# Side-chain recognition in a minibinder for the chloroplast ATP synthase epsilon chain

The target was the chloroplastic ATP synthase epsilon chain.

Target sequence: MTLNLRVMAPNRIVWNSEVEEIVLSTNSGQIGVLPNHAPLLTALDIGIIKIRLNGEWSTMALMGGFAMIDNNGMTILVNEAEKATEINPQEARENYKMAQKDLAKAEGGKQKIEANLAFKRAKARLEAIDVISFPVSN

Starting minibinder sequence: SEALTPAEFRQAVIDFAVKALERGKPGSQRDFLAQVRDFLKDRGFTEAEIQGALDAIVRRYEDWKRRQ

In silico complex, binder last:
């Protein structure tokens, strides 16, 4: 049993195939999608998606967007998407460290909002390559 | 992955938004269309391109409603 998945960014189709299972992990929670899932429309925060196809899992970082489920299909429109295989692990670690420093230095207002978004993006990219378990912060 | 033109992506957003309206999403249509506007603006579409997309969404949704 399968469902159709299409993931689209402004300049490309990132994924377009039948798949067996989808798991969306965002800051608001985890959503599991199997064939014949009930209709759903939701905004997506920065997070990861896991996709099972031919018994194997693939992971992507998603930088916000929208998801809609209907007619045994899922359409995801995202700001940016990176497959785990496209992410340089050393670059992802360095980006995470820099974003963490910038967030710690940010002094309220717009600077803090922008630093927090950069941190979320860096964290999602690192989580997509499954390199680091992140401790609960605060 | 398959390349998309900006026009093809804009059309995909239009199609997505029309389907969302047909399902009777929670909240107001005005608030939903404002989210679509912001989504396109953040991706560098011009105001004319954005307004054209919103007009197309509304026209298609209104046509669908008349056929119900």
């Amino acid at each position: 049993m399968t469902l159709n998945l299409r993931v689209m960014a402004p300049n490309r189709i990132v994924w377009n195939s039948e798949v067996e299972e989808i798991v969306l992990s965002t800051n608001s929670g985890q959503i599991g999608v199997l064939p014949n899932h009930a209709p759903l429309l939701t905004a997506l925060d920065i997070g990861i998606i896991k996709i099972r196809l031919n018994g194997e899992w693939s992971t992507m970082a998603l930088m916000g967007g929208f998801a809609m489920i209907d007619n045994n299909g899922m359409t995801i429109l995202v700001n940016e998407a990176e497959k785990a295989t496209e992410i340089n692990p050393q670059e992802a670690r360095e980006n995470y460290k820099m974003a963490q420093k910038d967030l710690a230095k940010a002094e309220g207002g717009k600077q803090k909002i922008e630093a927090n978004l950069a941190f979320k993006r860096a964290k999602a990219r690192l989580e997509a390559i499954d390199v680091i378990s992140f401790p609960v912060s605060n | 992955s398959e390349a998309l033109t900006p026009a093809e992506f804009r059309q995909a957003v239009i199609d997505f938004a029309v389907k969302a309206l047909e399902r009777g999403k929670p909240g107001s249509q005005r608030d939903f269309l404002a989210q679509v506007r912001d989504f396109l603006k953040d991706r560098g579409f011009t105001e004319a391109e954005i307004q054209g997309a919103l007009d197309a969404i509304v026209r298609r949704y209104e046509d669908w409603k008349r056929r119900q």

All structures here were predicted, and every statement about binding rests on computed scores of their interfaces rather than on measurement.

1. The substitution F9K, in the binder's first helix, scored below the starting design, which served as the first reference. F9 had rested against target M8, A9 and P10, where a strand runs into a loop. The lysine variant could not be placed reliably on the target and was set aside. A flexible, charged side chain was presumably a poor replacement for a ring on this nonpolar patch.

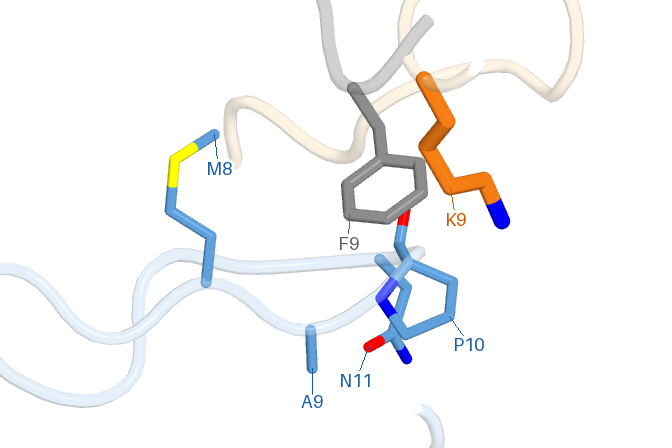
F9K beside target M8, A9, P10 and N11, with the old side chain in gray, the new one in orange and target residues in blue. In every panel, a dashed line is a polar contact in that particular model; the discussion ignores those that don't recur across predictions.

2. F16V, also in the first helix, was predicted to diminish binding. The ring of F16 had lain across target L41, F66, A67, M68, T75 and L77, a largely hydrophobic face built from strands. No dependable bound structure emerged with valine. Although nonpolar, valine was probably too short to span this face, and the reference was unchanged.

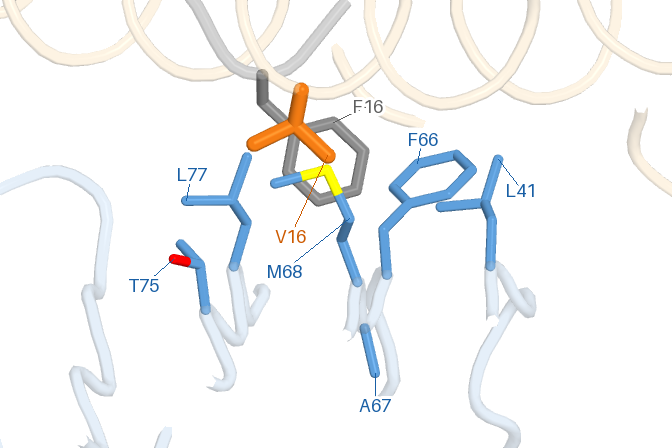
F16V with target L41, F66, A67, M68, T75 and L77.

3. The F16M variant was likewise predicted to bind more weakly than the reference. Methionine is longer than valine and adapts to many hydrophobic pockets, yet the binder's placement was again uncertain. This suggested that the surface around target F66 and M68 favored the breadth and rigidity of a ring as well as nonpolar character.

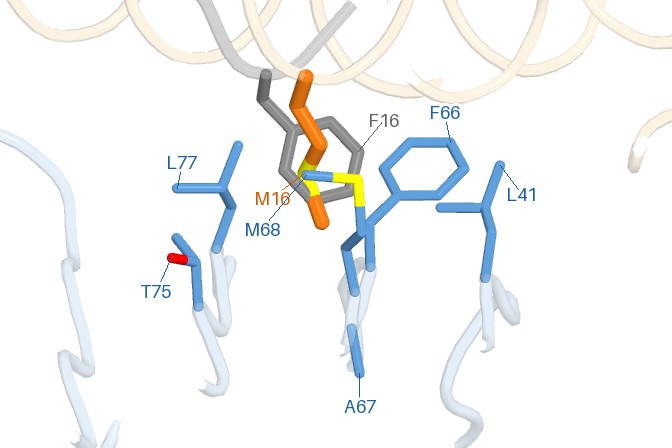
F16M facing target L41, F66, A67, M68, T75 and L77.

4. K25L, in the loop between the binder's helices, scored above the reference and was carried forward. Lysine had only grazed target L41, and leucine did the same, so the contacts did not explain the gain. Removing a charge from the edge of a hydrophobic surface may have helped.

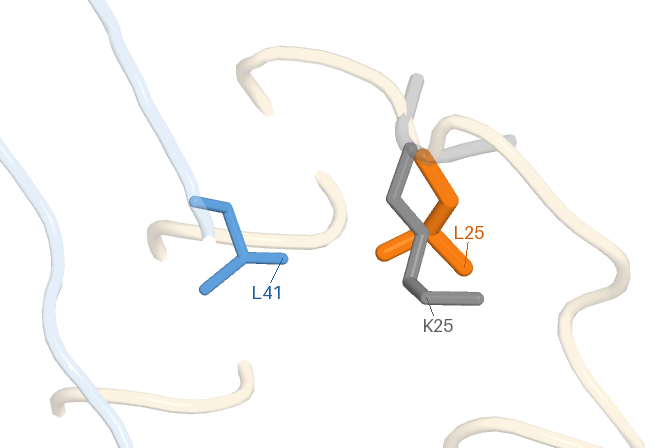
K25L near target L41.

5. A20S, in the first helix, scored far below the new reference. The methyl group of A20 had sat against target L41, whereas the serine variant had no well-defined position on the target. Serine may have brought a hydroxyl into a site with no hydrogen-bond partner, and it also supports a helix less well than alanine.

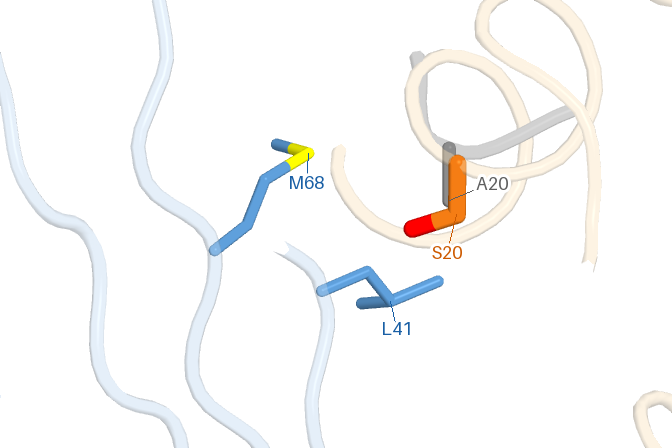
A20S alongside target L41 and M68.

6. A20L was predicted to diminish binding sharply as well. Leucine preserved the nonpolar character of the residue facing target L41, but gave no trustworthy model of the complex. Crowding was the likely cause. Taken with the serine result, this pointed to a site for a side chain both small and nonpolar, and A20 stayed.

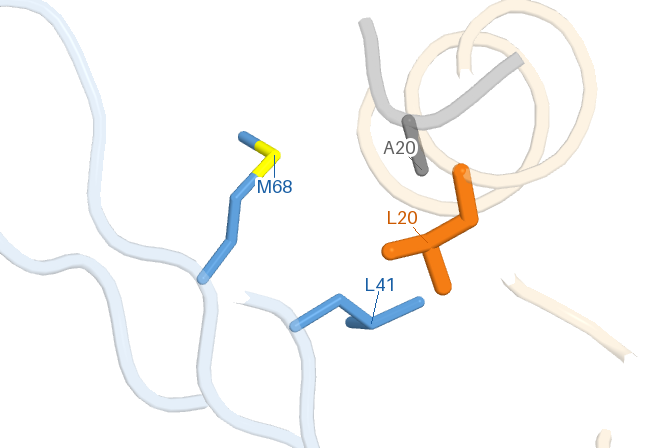
A20L alongside target L41 and M68.

7. R43K, in the binder's second helix, scored about level with the reference and was not adopted. Arginine had lain against target P10 and N79. Lysine kept both contacts and formed a hydrogen bond to the backbone of N79. The two long, positively charged side chains appeared interchangeable beside these target loops.

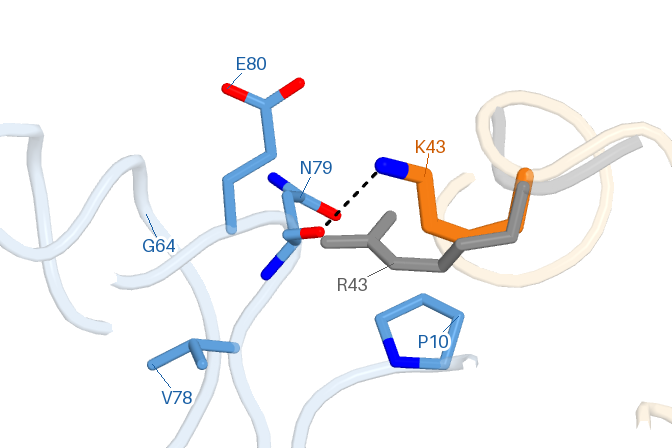
R43K among target P10, G64, V78, N79 and E80.

8. With F16D, the binder was predicted to bind more weakly. The ring's broad contact with the target strands, including L41, F66 and L77, gave way to a complex too uncertain to interpret. Aspartate is short and costly to remove from water, which probably made it unsuitable for this hydrophobic face. F16 was retained.

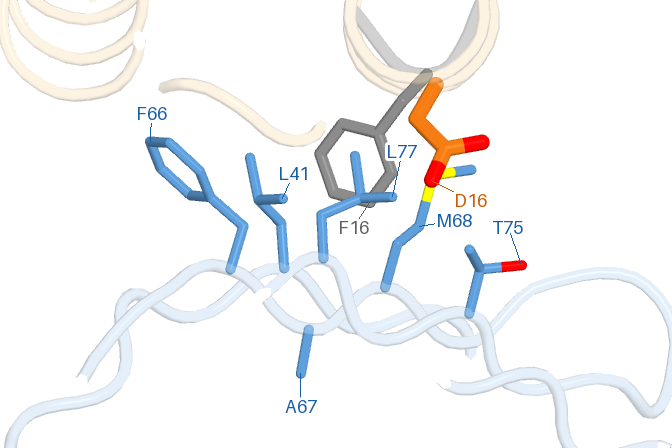
F16D opposite target L41, F66, A67, M68, T75 and L77.

9. A12E, in the first helix, was predicted to boost binding greatly, and the variant became the reference. Alanine had touched only target M8. Glutamate kept that contact and added a salt bridge to target R6, plausibly the main source of the gain: its methylene groups could rest on the methionine while its carboxylate met the arginine. Elsewhere, binder F32 came into contact with target L41, and binder F39 with target G65.

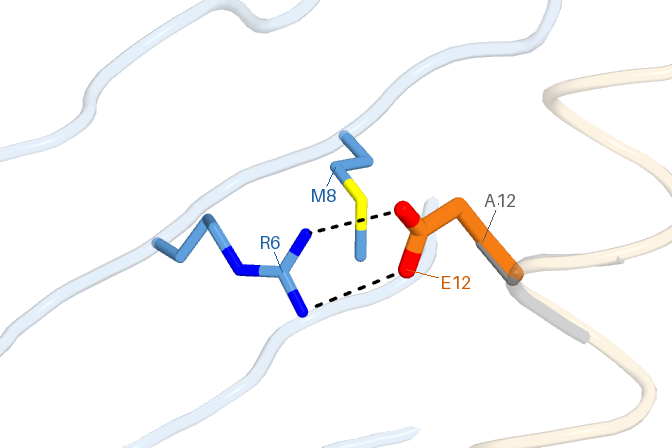
A12E with target R6 and M8.

10. F9L scored far below this reference. Phenylalanine had covered target M8, A9 and P10, and with leucine the bound arrangement was unresolved. Since both lysine and leucine had fared worse than the ring, charge alone could not account for the preference. A flat aromatic face, which often pairs well with proline and methionine, seemed to matter.

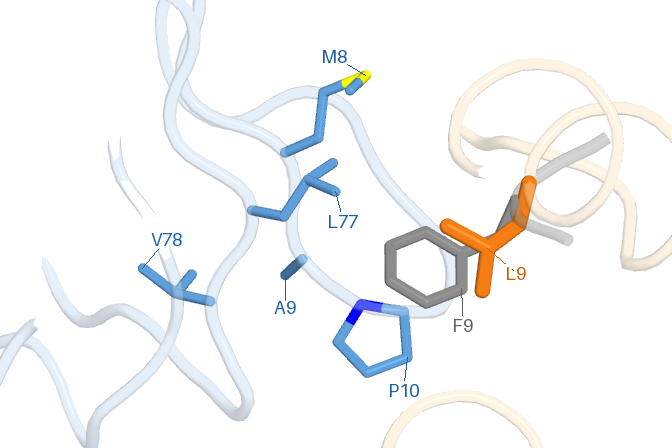
F9L near target M8, A9, P10, L77 and V78.

11. The Q35E variant, altered in the second helix, was predicted to bind much more weakly and was dropped. Both glutamine and glutamate lay against target F66, so no lost contact explained the result. The two are nearly identical in shape, and the penalty may have come from holding a negative charge beside an aromatic ring, partly shielded from water.

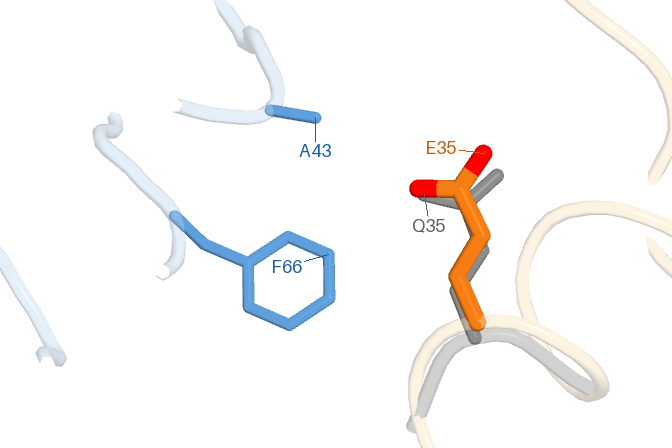
Q35E next to target A43 and F66.

12. E2L, near the binder's N terminus, also scored far below the reference. E2 had formed a backbone-to-backbone hydrogen bond with target I13 and had packed against that residue. Leucine preserved the hydrogen bond but lost the packing, despite being more hydrophobic. So small a change did not fully explain the outcome, and the loss of negative charge may have contributed.

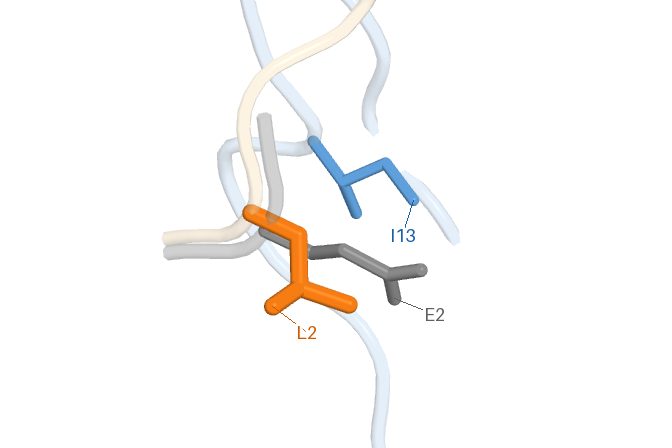
E2L beside target I13.

13. F39W, in the second helix, was predicted to boost binding and was kept. Phenylalanine had contacted target G65, F66, L77, V78 and N79. Tryptophan lay against F66 and L77 and made a hydrogen bond to N79. Its indole, a nonpolar surface bearing a hydrogen-bond donor, seemed suited to this border between hydrophobic strands and a polar loop. Other contacts shifted too: binder F32 reached target F66, and binder R23 and Q35 gained hydrogen bonds to the target's I69 backbone and N79, respectively. Binder L4 lost its contacts with target N11 and R12.

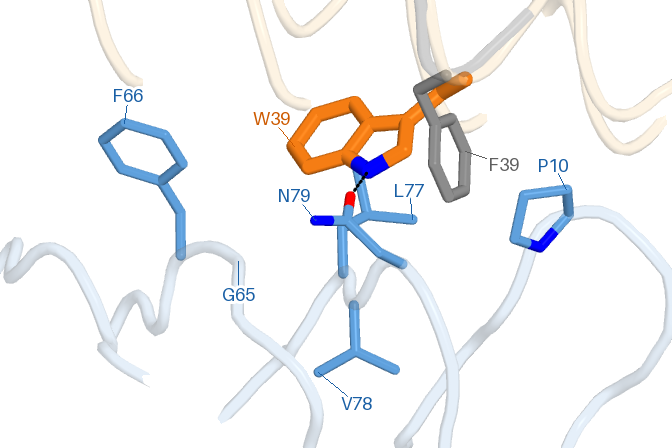
F39W with target P10, G65, F66, L77, V78 and N79, the old binder superimposed on the new pose.

14. With R43S, the binder was predicted to bind more tightly still, and this variant became the reference. In the design carrying W39, arginine had rested on target P10 and hydrogen-bonded to its backbone. Serine bonded to target N79 instead. At the binder's N terminus, S1 gained a hydrogen bond to target R12, while L4 gained contact with target M8 and recovered its backbone hydrogen bond with N11. The bonds just acquired by binder R23 and Q35 disappeared, as did a contact between binder D42 and target P10. A small polar residue may have let the binder settle better around W39, although serine was never tested alongside F39.

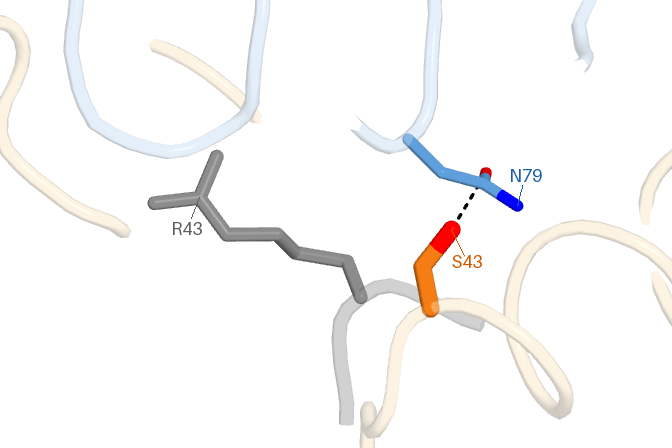
R43S with target N79, the old binder superimposed on the new pose.

15. R23M, in the first helix, left predicted binding essentially unchanged, and the reference stood. Arginine had contacted target D70 and formed a salt bridge with it. Methionine gave up the charge pair but touched both D70 and target P39. Either the added packing offset the loss, or this salt bridge had contributed little.

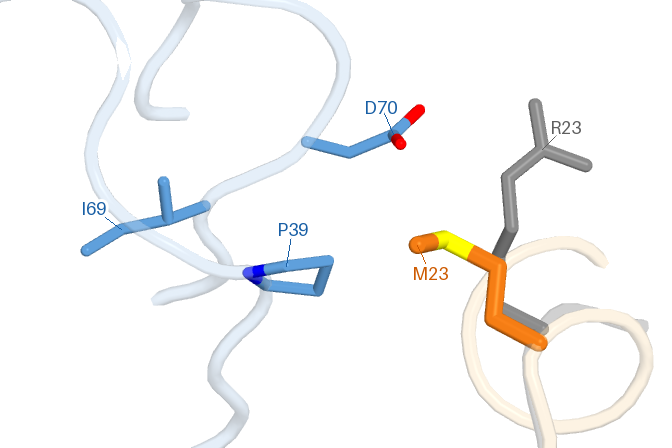
R23M near target P39, I69 and D70.

16. F16S was predicted to diminish binding severely. Serine only brushed target M68, T75 and L77 and no longer reached L41, F66 or A67. Binder F9 gained contact with target L77, but binder L4 lost its packing against target N11, binder F32 parted from target F66, and binder W39 lost a hydrogen bond to the backbone of target G64. Removing the ring probably left a gap that unsettled the surrounding interface.

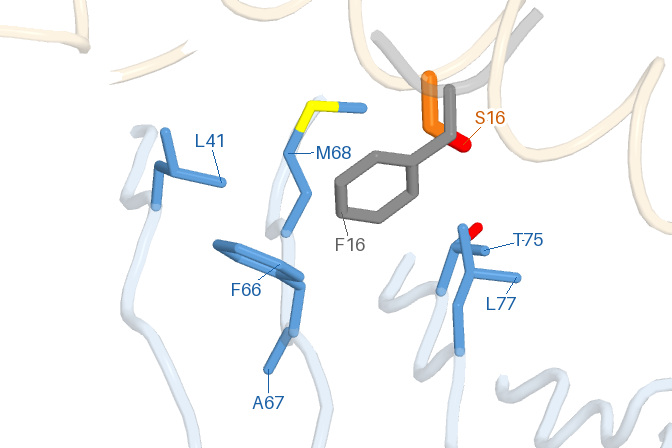
F16S facing target L41, F66, A67, M68, T75 and L77.

17. The E12D variant scored far below the reference. Aspartate retained the negative charge and the contact with target M8, but the salt bridge to target R6 was gone, most likely because the side chain was one methylene shorter. Also lost were binder L4's contact with M8 and the hydrogen bonds from binder S1 and W39 to target R12 and G64, respectively. Together with round 9, this implied that reach mattered along with charge.

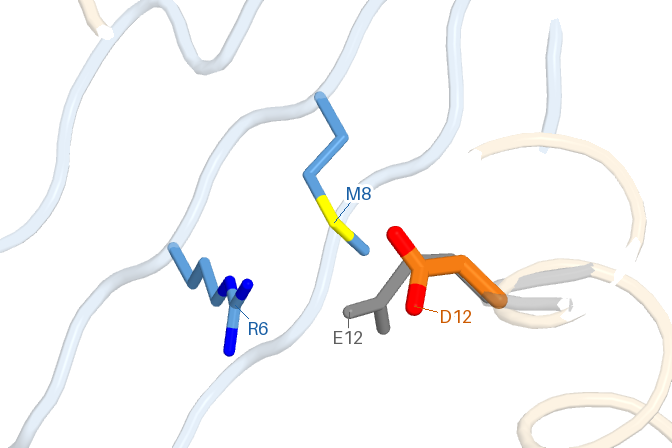
E12D with target R6 and M8.

18. With L25Y, the binder was predicted to bind far more weakly, so leucine stayed. In the reference, L25 by now nestled against target P39, L41 and M68. Tyrosine held on to L41 alone, and binder L4, F16 and P26 lost contact with target M8, A67 and L41, respectively. The rigid ring with its polar tip apparently fitted this patch less well than a branched aliphatic side chain.

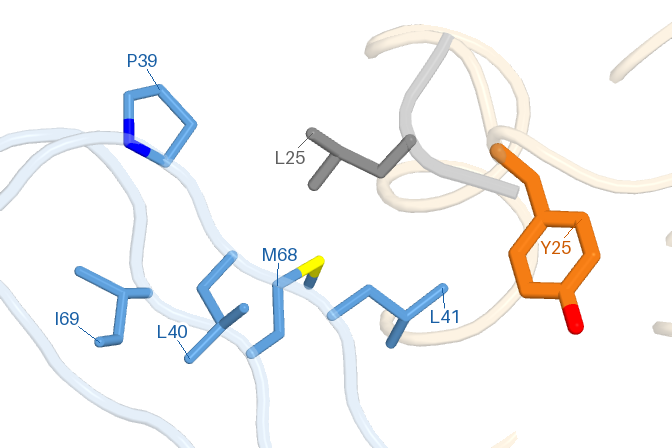
L25Y among target P39, L40, L41, M68 and I69.

The best design was the reference established in round 14. It carried A12E, K25L, F39W and R43S, scored far above the starting design, and had a confidently predicted interface.

Final sequence: SEALTPAEFRQEVIDFAVKALERGLPGSQRDFLAQVRDWLKDSGFTEAEIQGALDAIVRRYEDWKRRQ

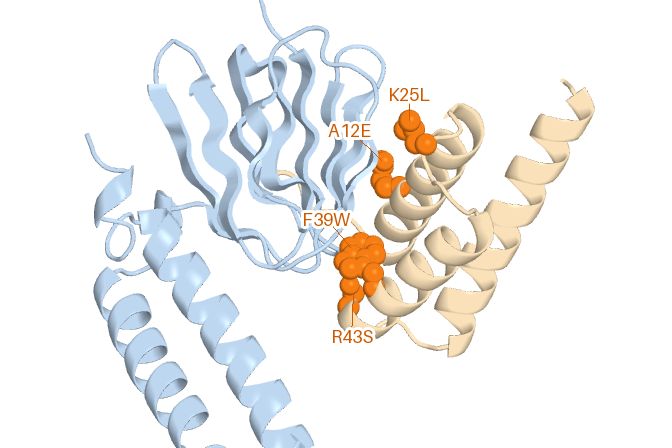
The whole final complex, with the target in pale blue, the binder in pale orange and side chains that differ from the start as orange spheres.

The predictions favored a binder that covered the target's hydrophobic strands with aromatic rings. Binder F16 occupied the face formed by target L41, F66, M68 and L77, binder F9 covered target M8 to P10, and every replacement tried for either scored lower. Tryptophan at binder position 39 combined packing on target F66 and L77 with hydrogen bonds to G64 and N79. Around target L41, the preferred binder residues were nonpolar and closely sized: alanine at 20 and leucine at 25.

Among the binder's polar positions, the predictions favored glutamate at 12, long enough to pair with target R6, along with glutamate at 2 and neutral glutamine at 35. With W39 present, a small serine at 43 was preferred beside target N79. Position 23 accepted either arginine or methionine. The changes to avoid in the binder were removing the rings at 9 and 16, adding bulk or polarity at 20, shortening the acid at 12, placing a negative charge at 35, and introducing leucine at 2 or tyrosine at 25.